# Fitting an antibody to the helical face of BtrV

The site on BtrV, a putative anti-sigma factor antagonist from Bordetella bronchiseptica, poses a problem of mixed chemistry. Its helices display leucine, isoleucine and valine beside glutamate and arginine. A binder has to cover the greasy side chains while leaving the charged ones with either water or a polar partner.

The target sequence: MKLTMDKIDGMLIACLQGVVNSANAEQLEAELAAQVDKGERRVVLDLGRLDYISSAGLRVVLLVAKQLRQVQGELVLCELKPHVREVFEISGFLSIFPVANSREAAAAAFKTALPR

The starting antibody Fv: VH: EVQLLESGGGLVQPGGSLRLSCAASGFTFSDYMMSWVRQAPGKGLEWVSSIYRSGSSIYYADSVKGRFTISRDNSKNTLYLQMNSLRAEDTAVYYCARQPTGAKEPPSDAYVWGQGTTVTVSS VL: QAVLTQPASLSASPGASASLTCTLRSGIDVDFNFIYWYQQKPGSPPQYLLRYLSDSEKQQGSGVPSRFSGSKDASANAGILLISGLQSEDEADYYCMIIDDMAWVFGGGTKLTVL

A model of the two together, with the target as the first chain:
């Protein structure tokens, strides 16, 4: 898998590519957790290039969302392909994450929330 | 009212085949993932198979892979389980279960099971 | 190694509380799984009771009394079904379940006896 980061208007855009499975889930966790530790609070996880995610990967997404909530941040998912959306849906996790259709929609969701 | 009614169970010899059906009513069948769960006499629950609401993705327990085929006909509101190469350990009550879509908050009555149909594999 | 482990039986008195455990095997973290709970009485299909991920992400089944509740013991890697104010009709088999890589994984079940 490949993870690229870009910071736009005070948001971190993390674009996740390829396959997330038990073999690379710990690396994904470490990279995202490091951004939260550095002070990132408004994180968009763009899944538009993600081909597959296992239960281990879903656990990482949930863990990062929990870390952000503990520091008054938020995680928004976007660009879910049909198969990836199905995995979130079947696991029961689709109902617990903010999901936007695009990076732009995700950015709008943060802007409608009151500043801290 | 949401109802799931299984049929097609019966007595069959080892190596034989059966086809189970589950007729659904009282909800939009094509919106729900559907599953088969079985329970051998005096034993616990064992998941058998699930099929996504469109039929595009199908999942099987290892114990039935290659022998059982799950399918659905959304135009007839019916779930199927084709069981081939049956063994004595396949003897069980087979339940049809619907699973909520998982999109937002599932309704509290989203996890409905049928009454089951009994399959007996015996020589 | 079983994915979910439940004690085979548990006894408790009417009016008391029963705490039913569902322990996940090493490598599957209870904190990141919905734990589903089902009740089954003899001759009947299982009935959904509730699911629990966290206090902010949980759901009670339709018609299930509030004396049934879910929780977790992270140090034991276990989901917990608490039944308070035990009544004779609570005598049943109780199953926990998780969804792991799209598969439904059931525990072996606990037979609760109300004496």
């Amino acid at each position: 898998m490949k993870l690229t980061m870009d910071k736009i208007d005070g948001m971190l855009i993390a674009c996740l590519q390829g396959v997330v499975n038990s073999a690379n889930a710990e690396q994904l966790e470490a990279e995202l957790a490091a951004q939260v530790d550095k002070g990132e609070r408004r994180v968009v996880l763009d899944l538009g290039r993600l081909d597959y995610i296992s239960s281990a990967g879903l656990r990482v997404v949930l863990l990062v969302a929990k870390q952000l909530r503990q520091v008054q941040g938020e995680l928004v998912l976007c660009e879910l392909k049909p198969h990836v959306r199905e995995v979130f849906e079947i696991s029961g996790f689709l109902s617990i994450f903010p999901v936007a259709n695009s990076r732009e929609a995700a950015a709008a969701a943060f802007k409608t929330a009151l500043p801290r | 009212e949401v109802q799931l009614l299984e049929s097609g169970g019966g007595l069959v010899q080892p190596g034989g085949s059966l086809r189970l059906s589950c007729a659904a009513s009282g909800f939009t069948f094509s919106d729900y993932m559907m599953s088969w769960v079985r329970q051998a006499p005096g034993k616990g629950l064992e998941w058998v198979s699930s099929i996504y609401r469109s039929g595009s993705s199908i999942y099987y327990a290892d114990s039935v892979k290659g022998r059982f085929t799950i399918s659905r006909d959304n135009s007839k509101n019916t779930l199927y389980l084709q069981m081939n190469s049956l063994r004595a350990e396949d003897t069980a009550v087979y339940y049809c279960a619907r699973q909520p879509t998982g999109a937002k908050e599932p309704p509290s009555d989203a996890y409905v099971w049928g009454q089951g149909t009994t399959v007996t594999v015996s020589s | 190694q079983a994915v979910l482990t439940q004690p085979a039986s548990l006894s408790a008195s009417p009016g008391a509380s029963a705490s039913l455990t569902c322990t996940l095997r090493s490598g599957i973290d209870v904190d990141f799984n919905f734990i589903y709970w089902y009740q089954q009485k003899p001759g009947s299909p299982p009935q959904y009771l509730l699911r629990y991920l966290s206090d902010s992400e949980k759901q009670q089944g339709s018609g299930v009394p509030s004396r049934f509740s879910g929780s977790k013991d992270a140090s034991a890697n276990a989901g917990i079904l608490l039944i308070s104010g035990l009544q004779s009709e609570d005598e049943a088999d109780y199953y926990c379940m998780i969804i792991d890589d799209m598969a439904w994984v059931f525990g072996g079940g606990t037979k609760l006896t109300v004496l």

All structures and binding outcomes here are computer predictions, with nothing measured. Residues are numbered sequentially along each chain, without an antibody numbering scheme.

At the start, both antibody chains meet over target I90. The heavy chain also engages target E86 and E89, while the light chain reaches target S55, R59, L62, L63 and I96. Each design applies swaps to the best sequence so far, called the working design.

1. Heavy-chain S57→K with light-chain F32→M, D101→L and M102→L raises a flag for a large predicted loss of affinity. Originally, the serine hydrogen-bonds to target E86 and the aspartate to target S55, the phenylalanine covers target R59, L62 and L63, and the methionine lies against target V87 and I90. The variant has no reliable modelled pose, so the damage cannot be traced. The starting sequence stays.

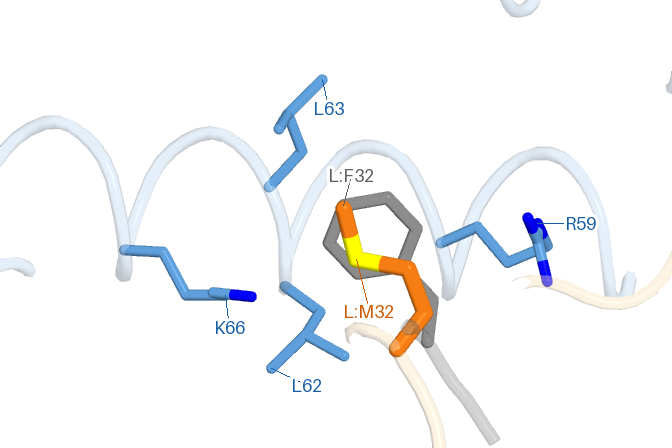
Light-chain F32→M beside target R59, L62, L63 and K66, with the old side chain gray, the new one orange and target residues blue. Dashes in these pictures mark polar contacts in a single prediction; the text goes by what most predictions agree on, which may be fewer bonds.

2. In a word, the prediction for light-chain F32→L and M102→L is better. The leucine at 32, in CDR-L1, still covers target R59, L62 and L63, and the one at 102, in CDR-L3, still meets target V87 and I90. With the partners unchanged, the gain may come from a better nonpolar fit at either position. Both swaps enter the working design.

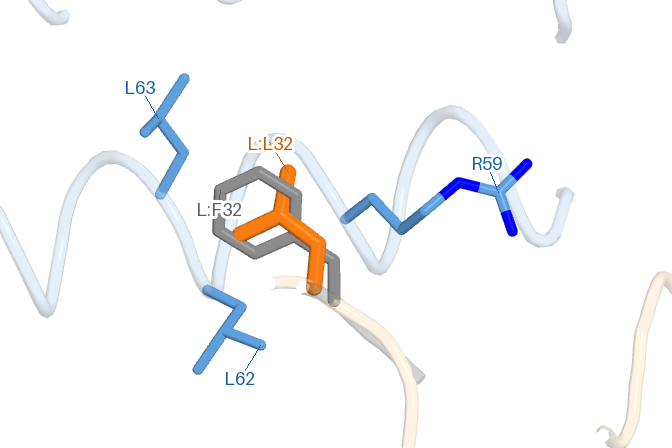
Light-chain F32→L beside target R59, L62 and L63.

3. With heavy-chain R53→K, T101→V, A103→G and A110→S, the binder's modelled hold on the target is about the same. Lysine preserves arginine's salt bridge to target E89. Valine rests on target I90, where threonine only grazed E89, glycine brushes the target, and position 110 stays clear. Small gains may be offset by the loss of heavy-chain Y59's hydrogen bond to target E86. The working design stands.

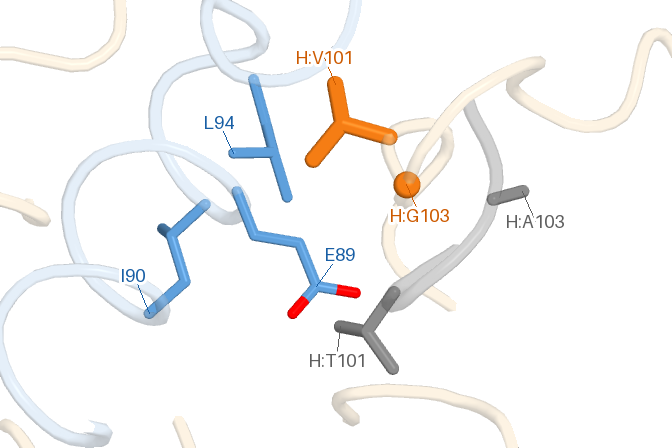
Heavy-chain T101→V and A103→G near target E89, I90 and L94, with the old binder overlaid on the new pose.

4. The model says heavy-chain R53→K with light-chain N33→D and D100→L slightly strengthens the interface. Target R59 changes partners: light-chain 33 goes from a hydrogen bond to a salt bridge, while light-chain 100 gives up its salt bridge for a glancing touch. The lysine keeps the pairing with target E89, and light-chain I99 settles against target I90. Target R59 may be better served by an acid in CDR-L1. All three swaps are kept.

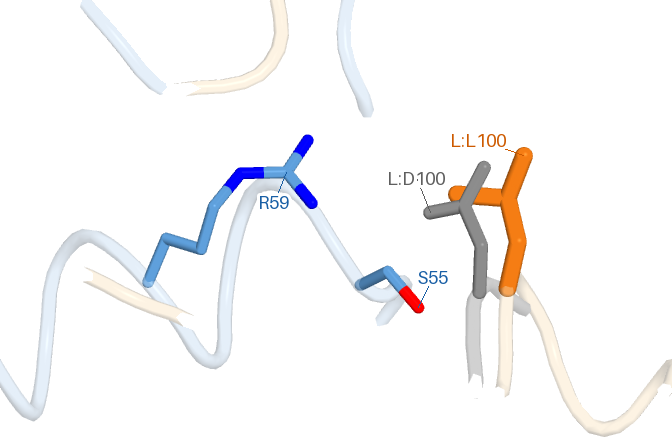
Light-chain D100→L beside target S55 and R59.

5. Heavy-chain M33→F, Y52→K and Q99→M appear detrimental to predicted binding. Phenylalanine extends position 33 from target I90 to E86 and E89, and methionine brings position 99 closer to I90. Lysine forms a salt bridge with target E86 but lacks tyrosine's hydrogen bond to E89 and its packing against E89 and I90. Heavy-chain S57 and Y59 lose contacts too. One charge pair probably cannot replace that network, and the swaps are dropped.

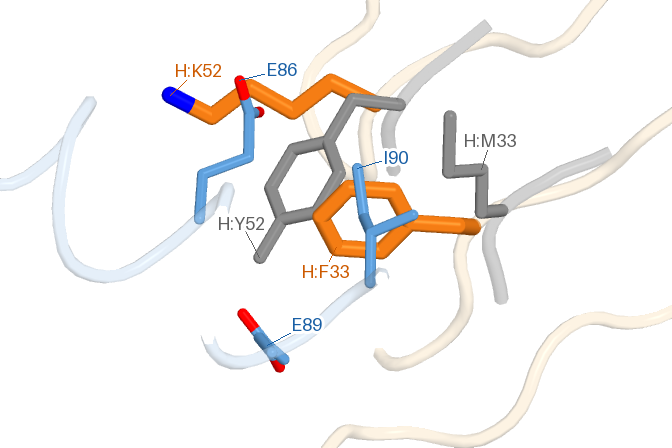
Heavy-chain Y52→K and M33→F beside target E86, E89 and I90.

6. If the binder acquires heavy-chain Y59→W and G102→T with light-chain L53→W, the complex is expected to be much less stable. Heavy-chain 59 stays on target I90 and 102 remains marginal, but light-chain 53 leaves target L62 for R69 and I96. Light-chain L32 also loses target R59 and L63, and heavy-chain K53 loses its salt bridge. The added bulk may shift the antibody, and none of it is kept.

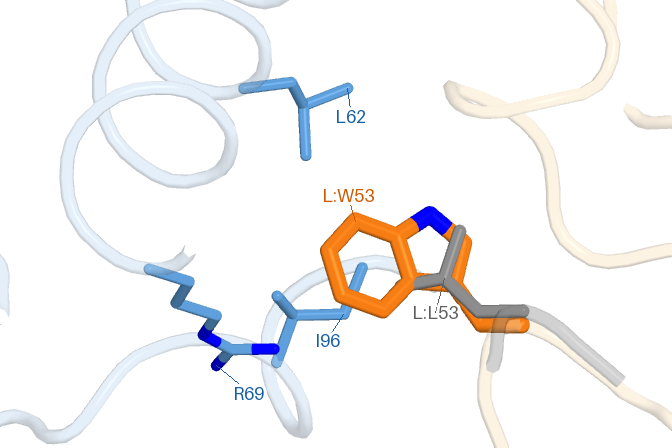
Light-chain L53→W near target L62, R69 and I96, with the old binder overlaid on the new pose.

7. The flag on heavy-chain M33→W, Y59→N and K104→V is a predicted loss of affinity. Tryptophan meets target I90 as methionine did, and position 104 stays peripheral, but asparagine gives up tyrosine's contact with I90. Heavy-chain Y52 and light-chain I99 also come off that residue, and the former loses its hydrogen bond to target E89. Thinner coverage of I90 is a plausible cause. The working design is unchanged.

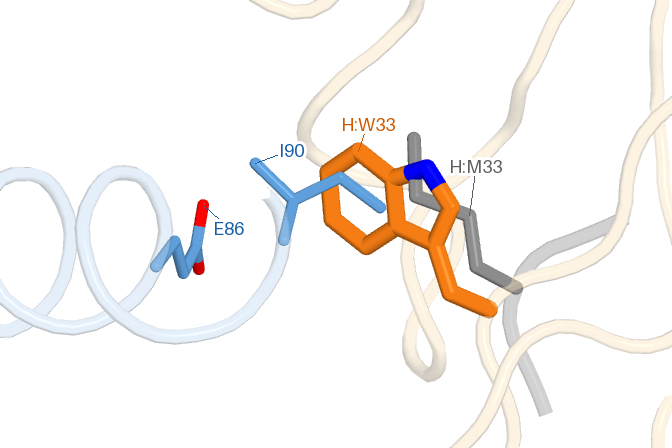
Heavy-chain M33→W beside target E86 and I90.

8. Summed up briefly, the prediction for heavy-chain M33→W and K53→N with light-chain I28→E is far worse. Glutamate turns a faint contact with target R59 into a salt bridge, while asparagine forfeits the one to target E89. Tryptophan spreads from target I90 onto E86, and heavy-chain Y52 and Y59 both lose I90. Heavy-chain Y52 is disturbed in both designs carrying this tryptophan, which suggests crowding. These swaps are discarded.

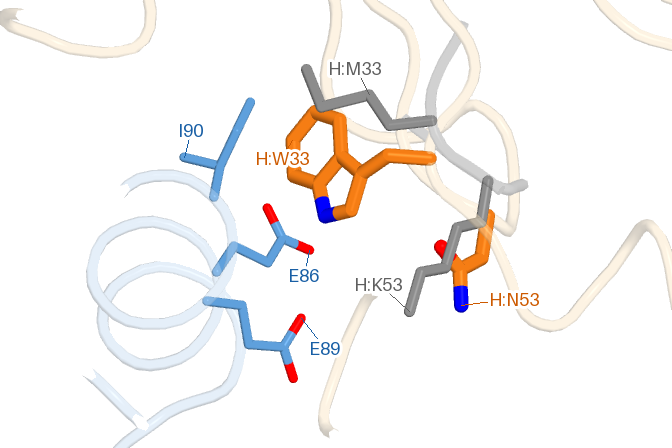
Heavy-chain M33→W and K53→N beside target E86, E89 and I90.

9. In the variant with heavy-chain M33→L, T101→V, A103→G and E105→K, the computed hold on the target is slightly stronger. Leucine takes over methionine's contact with target I90. Valine lies against target E89 and I90, where threonine had no stable contact, while the glycine and lysine only skim the area around target S95. Extra nonpolar coverage may outweigh the loss of heavy-chain K53's salt bridge. All four swaps join the working design.

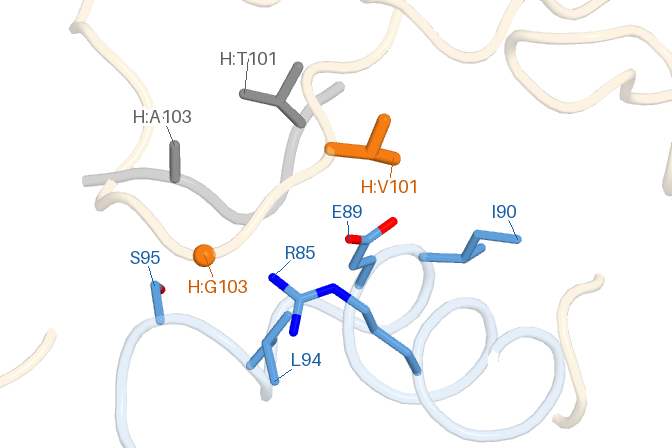
Heavy-chain T101→V and A103→G near target R85, E89, I90, L94 and S95.

10. According to the model, heavy-chain L33→F and S56→Y leave the interface about as strong as before. Phenylalanine meets target I90 just as leucine does, and tyrosine finds no lasting partner where serine grazed target E86. Light-chain I28 and F34 lose target R59 and I96, respectively, at no evident net cost. The larger rings seem to add little and are not kept.

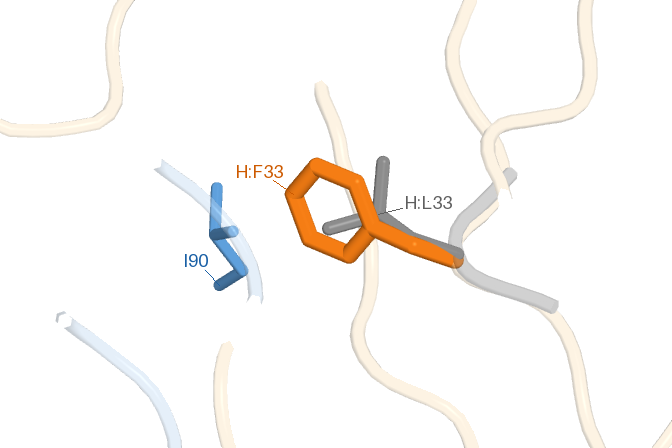
Heavy-chain L33→F beside target I90.

11. Heavy-chain Y52→K and G102→W with light-chain L32→Q look severely detrimental to predicted binding. The swaps remove the tyrosine serving target E86, E89 and I90, enlarge a glycine near target E89 and L94, and put a polar group in place of the leucine covering target L62 and L63. Any of these could hurt, but the new pose is too uncertain to say which. The working design stays.

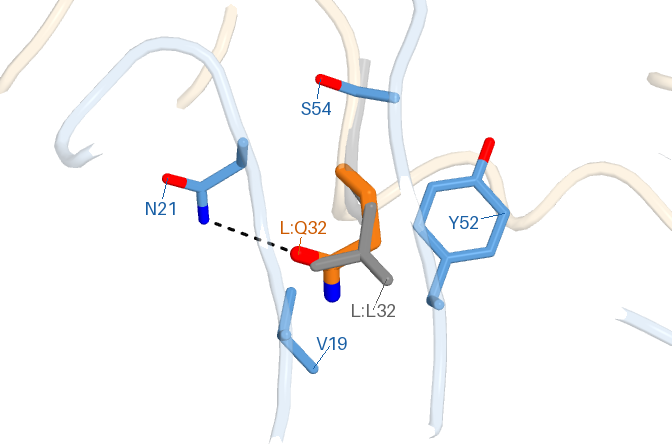
Light-chain L32→Q with target V19, N21, Y52 and S54, with the old binder overlaid on the new pose.

12. Given light-chain I28→W and L100→S, the complex is predicted to be about as stable as before. Tryptophan leans on target R59 as isoleucine did, and serine replaces a passing touch with a hydrogen bond to it. Light-chain D33 also regains its salt bridge there. More polar contacts to this arginine may do little more than replace water. Neither swap is carried forward.

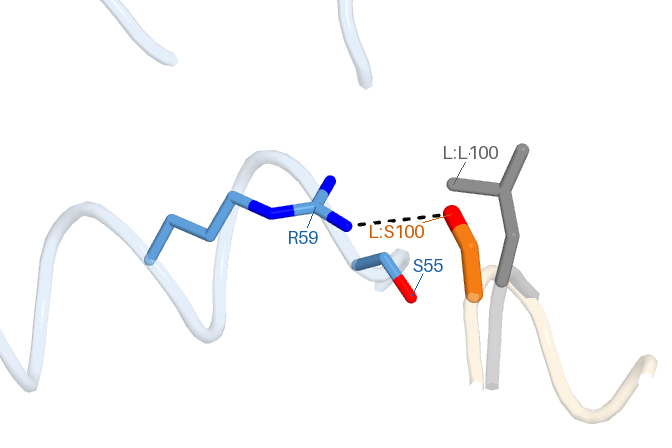
Light-chain L100→S beside target S55 and R59.

13. Heavy-chain Y59→L with light-chain L32→W, L100→I and D101→Y is flagged for a large loss of computed affinity. Light-chain L100 is marginal beforehand, but the tyrosine covers target I90, light-chain L32 covers target R59, L62 and L63, and the aspartate hydrogen-bonds with target S55. No trustworthy pose emerges, perhaps because several anchors change at once. The swaps are dropped.

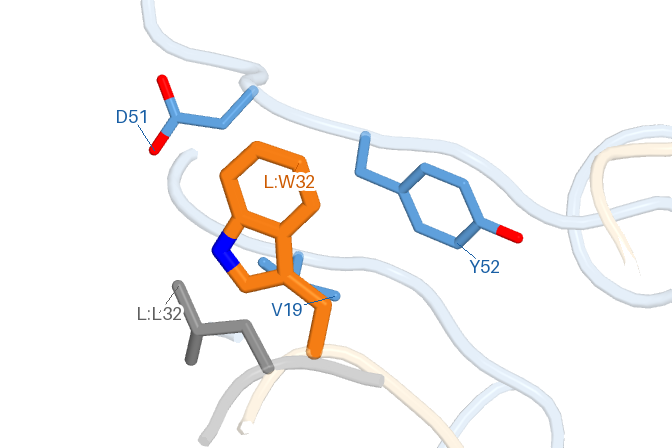
Light-chain L32→W with target V19, D51 and Y52, with the old binder overlaid on the new pose.

14. The short verdict on heavy-chain L33→Y and G102→R with light-chain I99→F and D101→N is far worse predicted binding. Asparagine preserves hydrogen bonding to target S55, phenylalanine adds target S91 to I90, and arginine finds no steady partner. The new tyrosine reaches beyond target I90 to E86 and E89, while heavy-chain Y52 loses those glutamates and heavy-chain Y59 loses I90. A large residue at 33 again seems to displace its neighbours, though it is not tested alone. Nothing is kept.

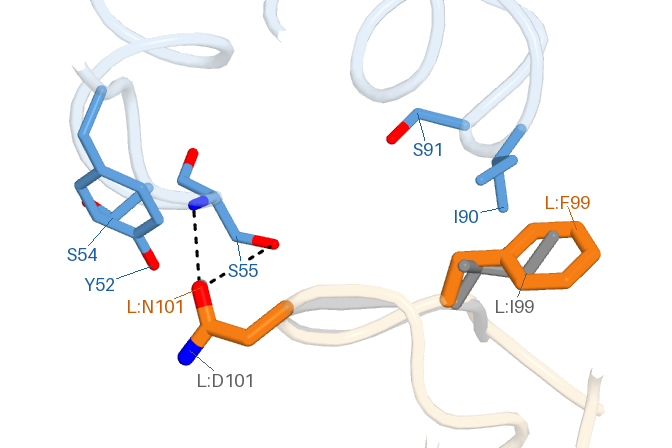
Light-chain D101→N and I99→F near target Y52, S54, S55, I90 and S91.

15. With heavy-chain K104→R and light-chain I28→L, the binder's predicted grip is weaker. Arginine, like lysine, only brushes target S95, and leucine makes less contact with target R59 than isoleucine does. Yet light-chain D33 and D101 gain polar contacts, and design 10 loses the same R59 packing without a net penalty. The contacts do not explain this result well. The working design stands.

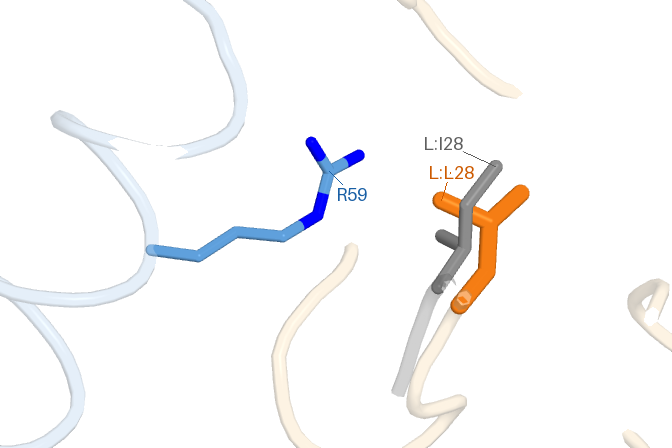
Light-chain I28→L beside target R59.

16. The model finds that heavy-chain S56→K, K104→R and P106→V with light-chain E57→Y slightly weaken the interface. Arginine closes in on target S95 and hydrogen-bonds to the backbone of target F97. Tyrosine keeps glutamate's contact with target I96 and adds a hydrogen bond to its backbone, while heavy-chain 56 and 106 contribute little contact. These peripheral gains may not repay heavy-chain V101 leaving target I90 and light-chain I28 leaving target R59. The swaps are set aside.

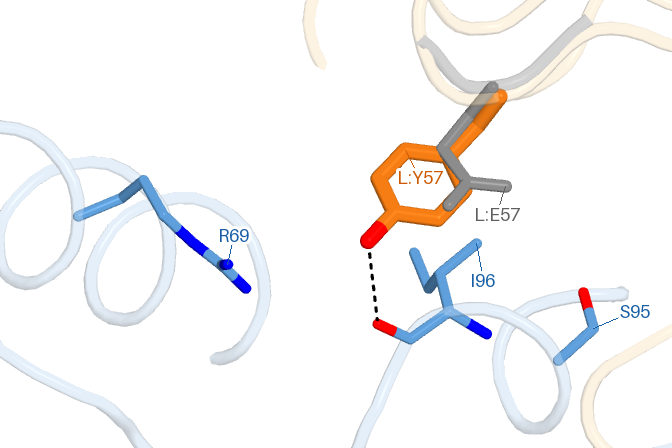
Light-chain E57→Y beside target R69, S95 and I96.

17. Heavy-chain G102→D and light-chain I28→Q appear harmful to modelled binding. Where glycine hardly met the target, aspartate forms a salt bridge with target R85 but also sits near the like charge of E89. Heavy-chain V101 comes off target E89 and I90, and glutamine retains little of isoleucine's contact with target R59. Repulsion and lost packing could both contribute. Neither swap is kept.

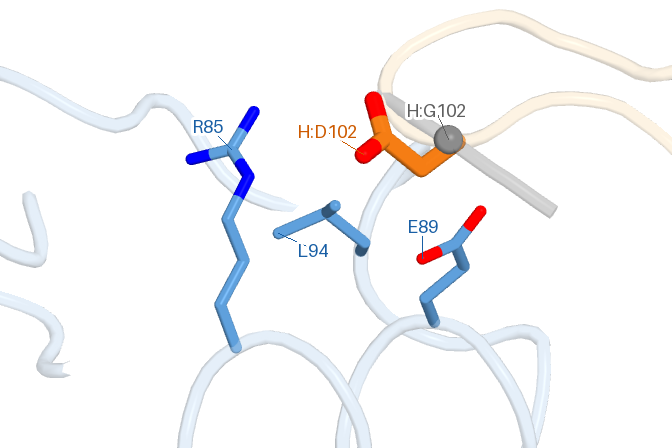
Heavy-chain G102→D beside target R85, E89 and L94.

18. Assuming the binder takes on heavy-chain Q99→F and light-chain I99→Y, the expected stability of the complex is about the same. Phenylalanine loses glutamine's hydrogen bond to the backbone of target I90, while tyrosine extends isoleucine's reach from I90 to target S91. Heavy-chain L33 and V101 lose I90, but heavy-chain Y52, K53 and G102 gain contacts with target E89, which may compensate. The working design is retained.

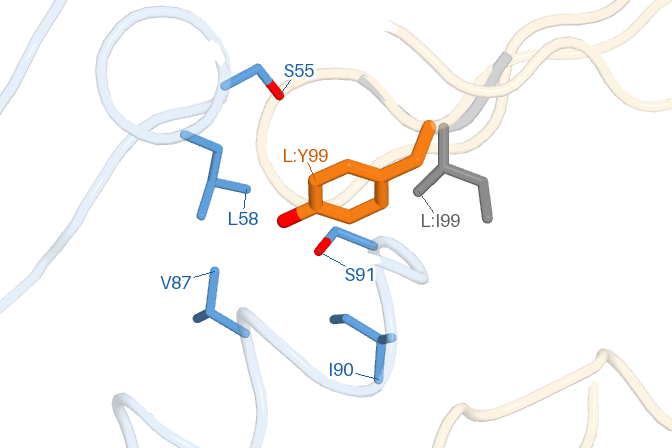
Light-chain I99→Y near target S55, L58, V87, I90 and S91.

19. Light-chain E57→Y and L102→N are flagged as making little difference to predicted affinity. Tyrosine keeps the contact with target I96, hydrogen-bonds to its backbone and engages target R69. Asparagine holds target I90 but gives up leucine's contact with V87, and heavy-chain V101 slips off I90. Gains at the edge plausibly balance losses at the centre, and the swaps are not adopted.

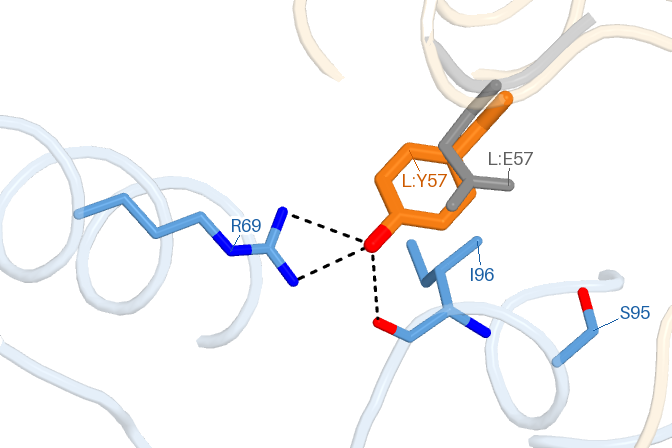
Light-chain E57→Y beside target R69, S95 and I96.

The best overall is design 9, which is predicted to bind far better than the start. It carries heavy-chain M33→L, R53→K, T101→V, A103→G and E105→K, with light-chain F32→L, N33→D, D100→L and M102→L.

The final sequence: VH: EVQLLESGGGLVQPGGSLRLSCAASGFTFSDYLMSWVRQAPGKGLEWVSSIYKSGSSIYYADSVKGRFTISRDNSKNTLYLQMNSLRAEDTAVYYCARQPVGGKKPPSDAYVWGQGTTVTVSS VL: QAVLTQPASLSASPGASASLTCTLRSGIDVDLDFIYWYQQKPGSPPQYLLRYLSDSEKQQGSGVPSRFSGSKDASANAGILLISGLQSEDEADYYCMIILDLAWVFGGGTKLTVL

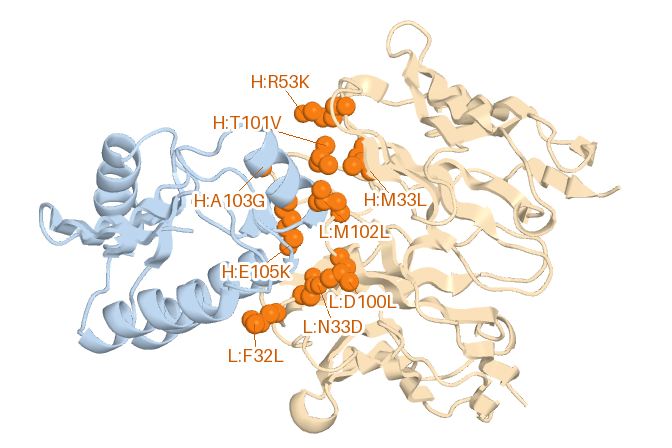
The final complex, with the target pale blue, the binder pale orange and side chains that differ from the start as orange spheres.

The predictions favor a binder that surrounds target I90 with nonpolar side chains: medium-sized aliphatics at heavy-chain 33 and 101 and light-chain 99 and 102, alongside tyrosines at heavy-chain 52 and 59. Hydrogen bonds border this patch, from heavy-chain Y52 to target E89, heavy-chain S57 to target E86, and heavy-chain Q99 to the backbone of I90. On the light chain, the favored arrangement has leucine at 32 over target R59, L62 and L63, leucine at 53 on target L62, phenylalanine at 34 against target G92, F93 and I96, and a small polar residue at 101 beside target S55.

Because the swaps come in groups, the things to avoid are inferences. Predicted binding falls in every design that replaces heavy-chain Y52, Y59 or G102, puts tryptophan or tyrosine at heavy-chain 33, or puts methionine, glutamine or tryptophan at light-chain 32. Extra salt bridges and hydrogen bonds bring no dependable gain, so the predictions favor securing the fit around target I90 and L62 before adding bulk or charge.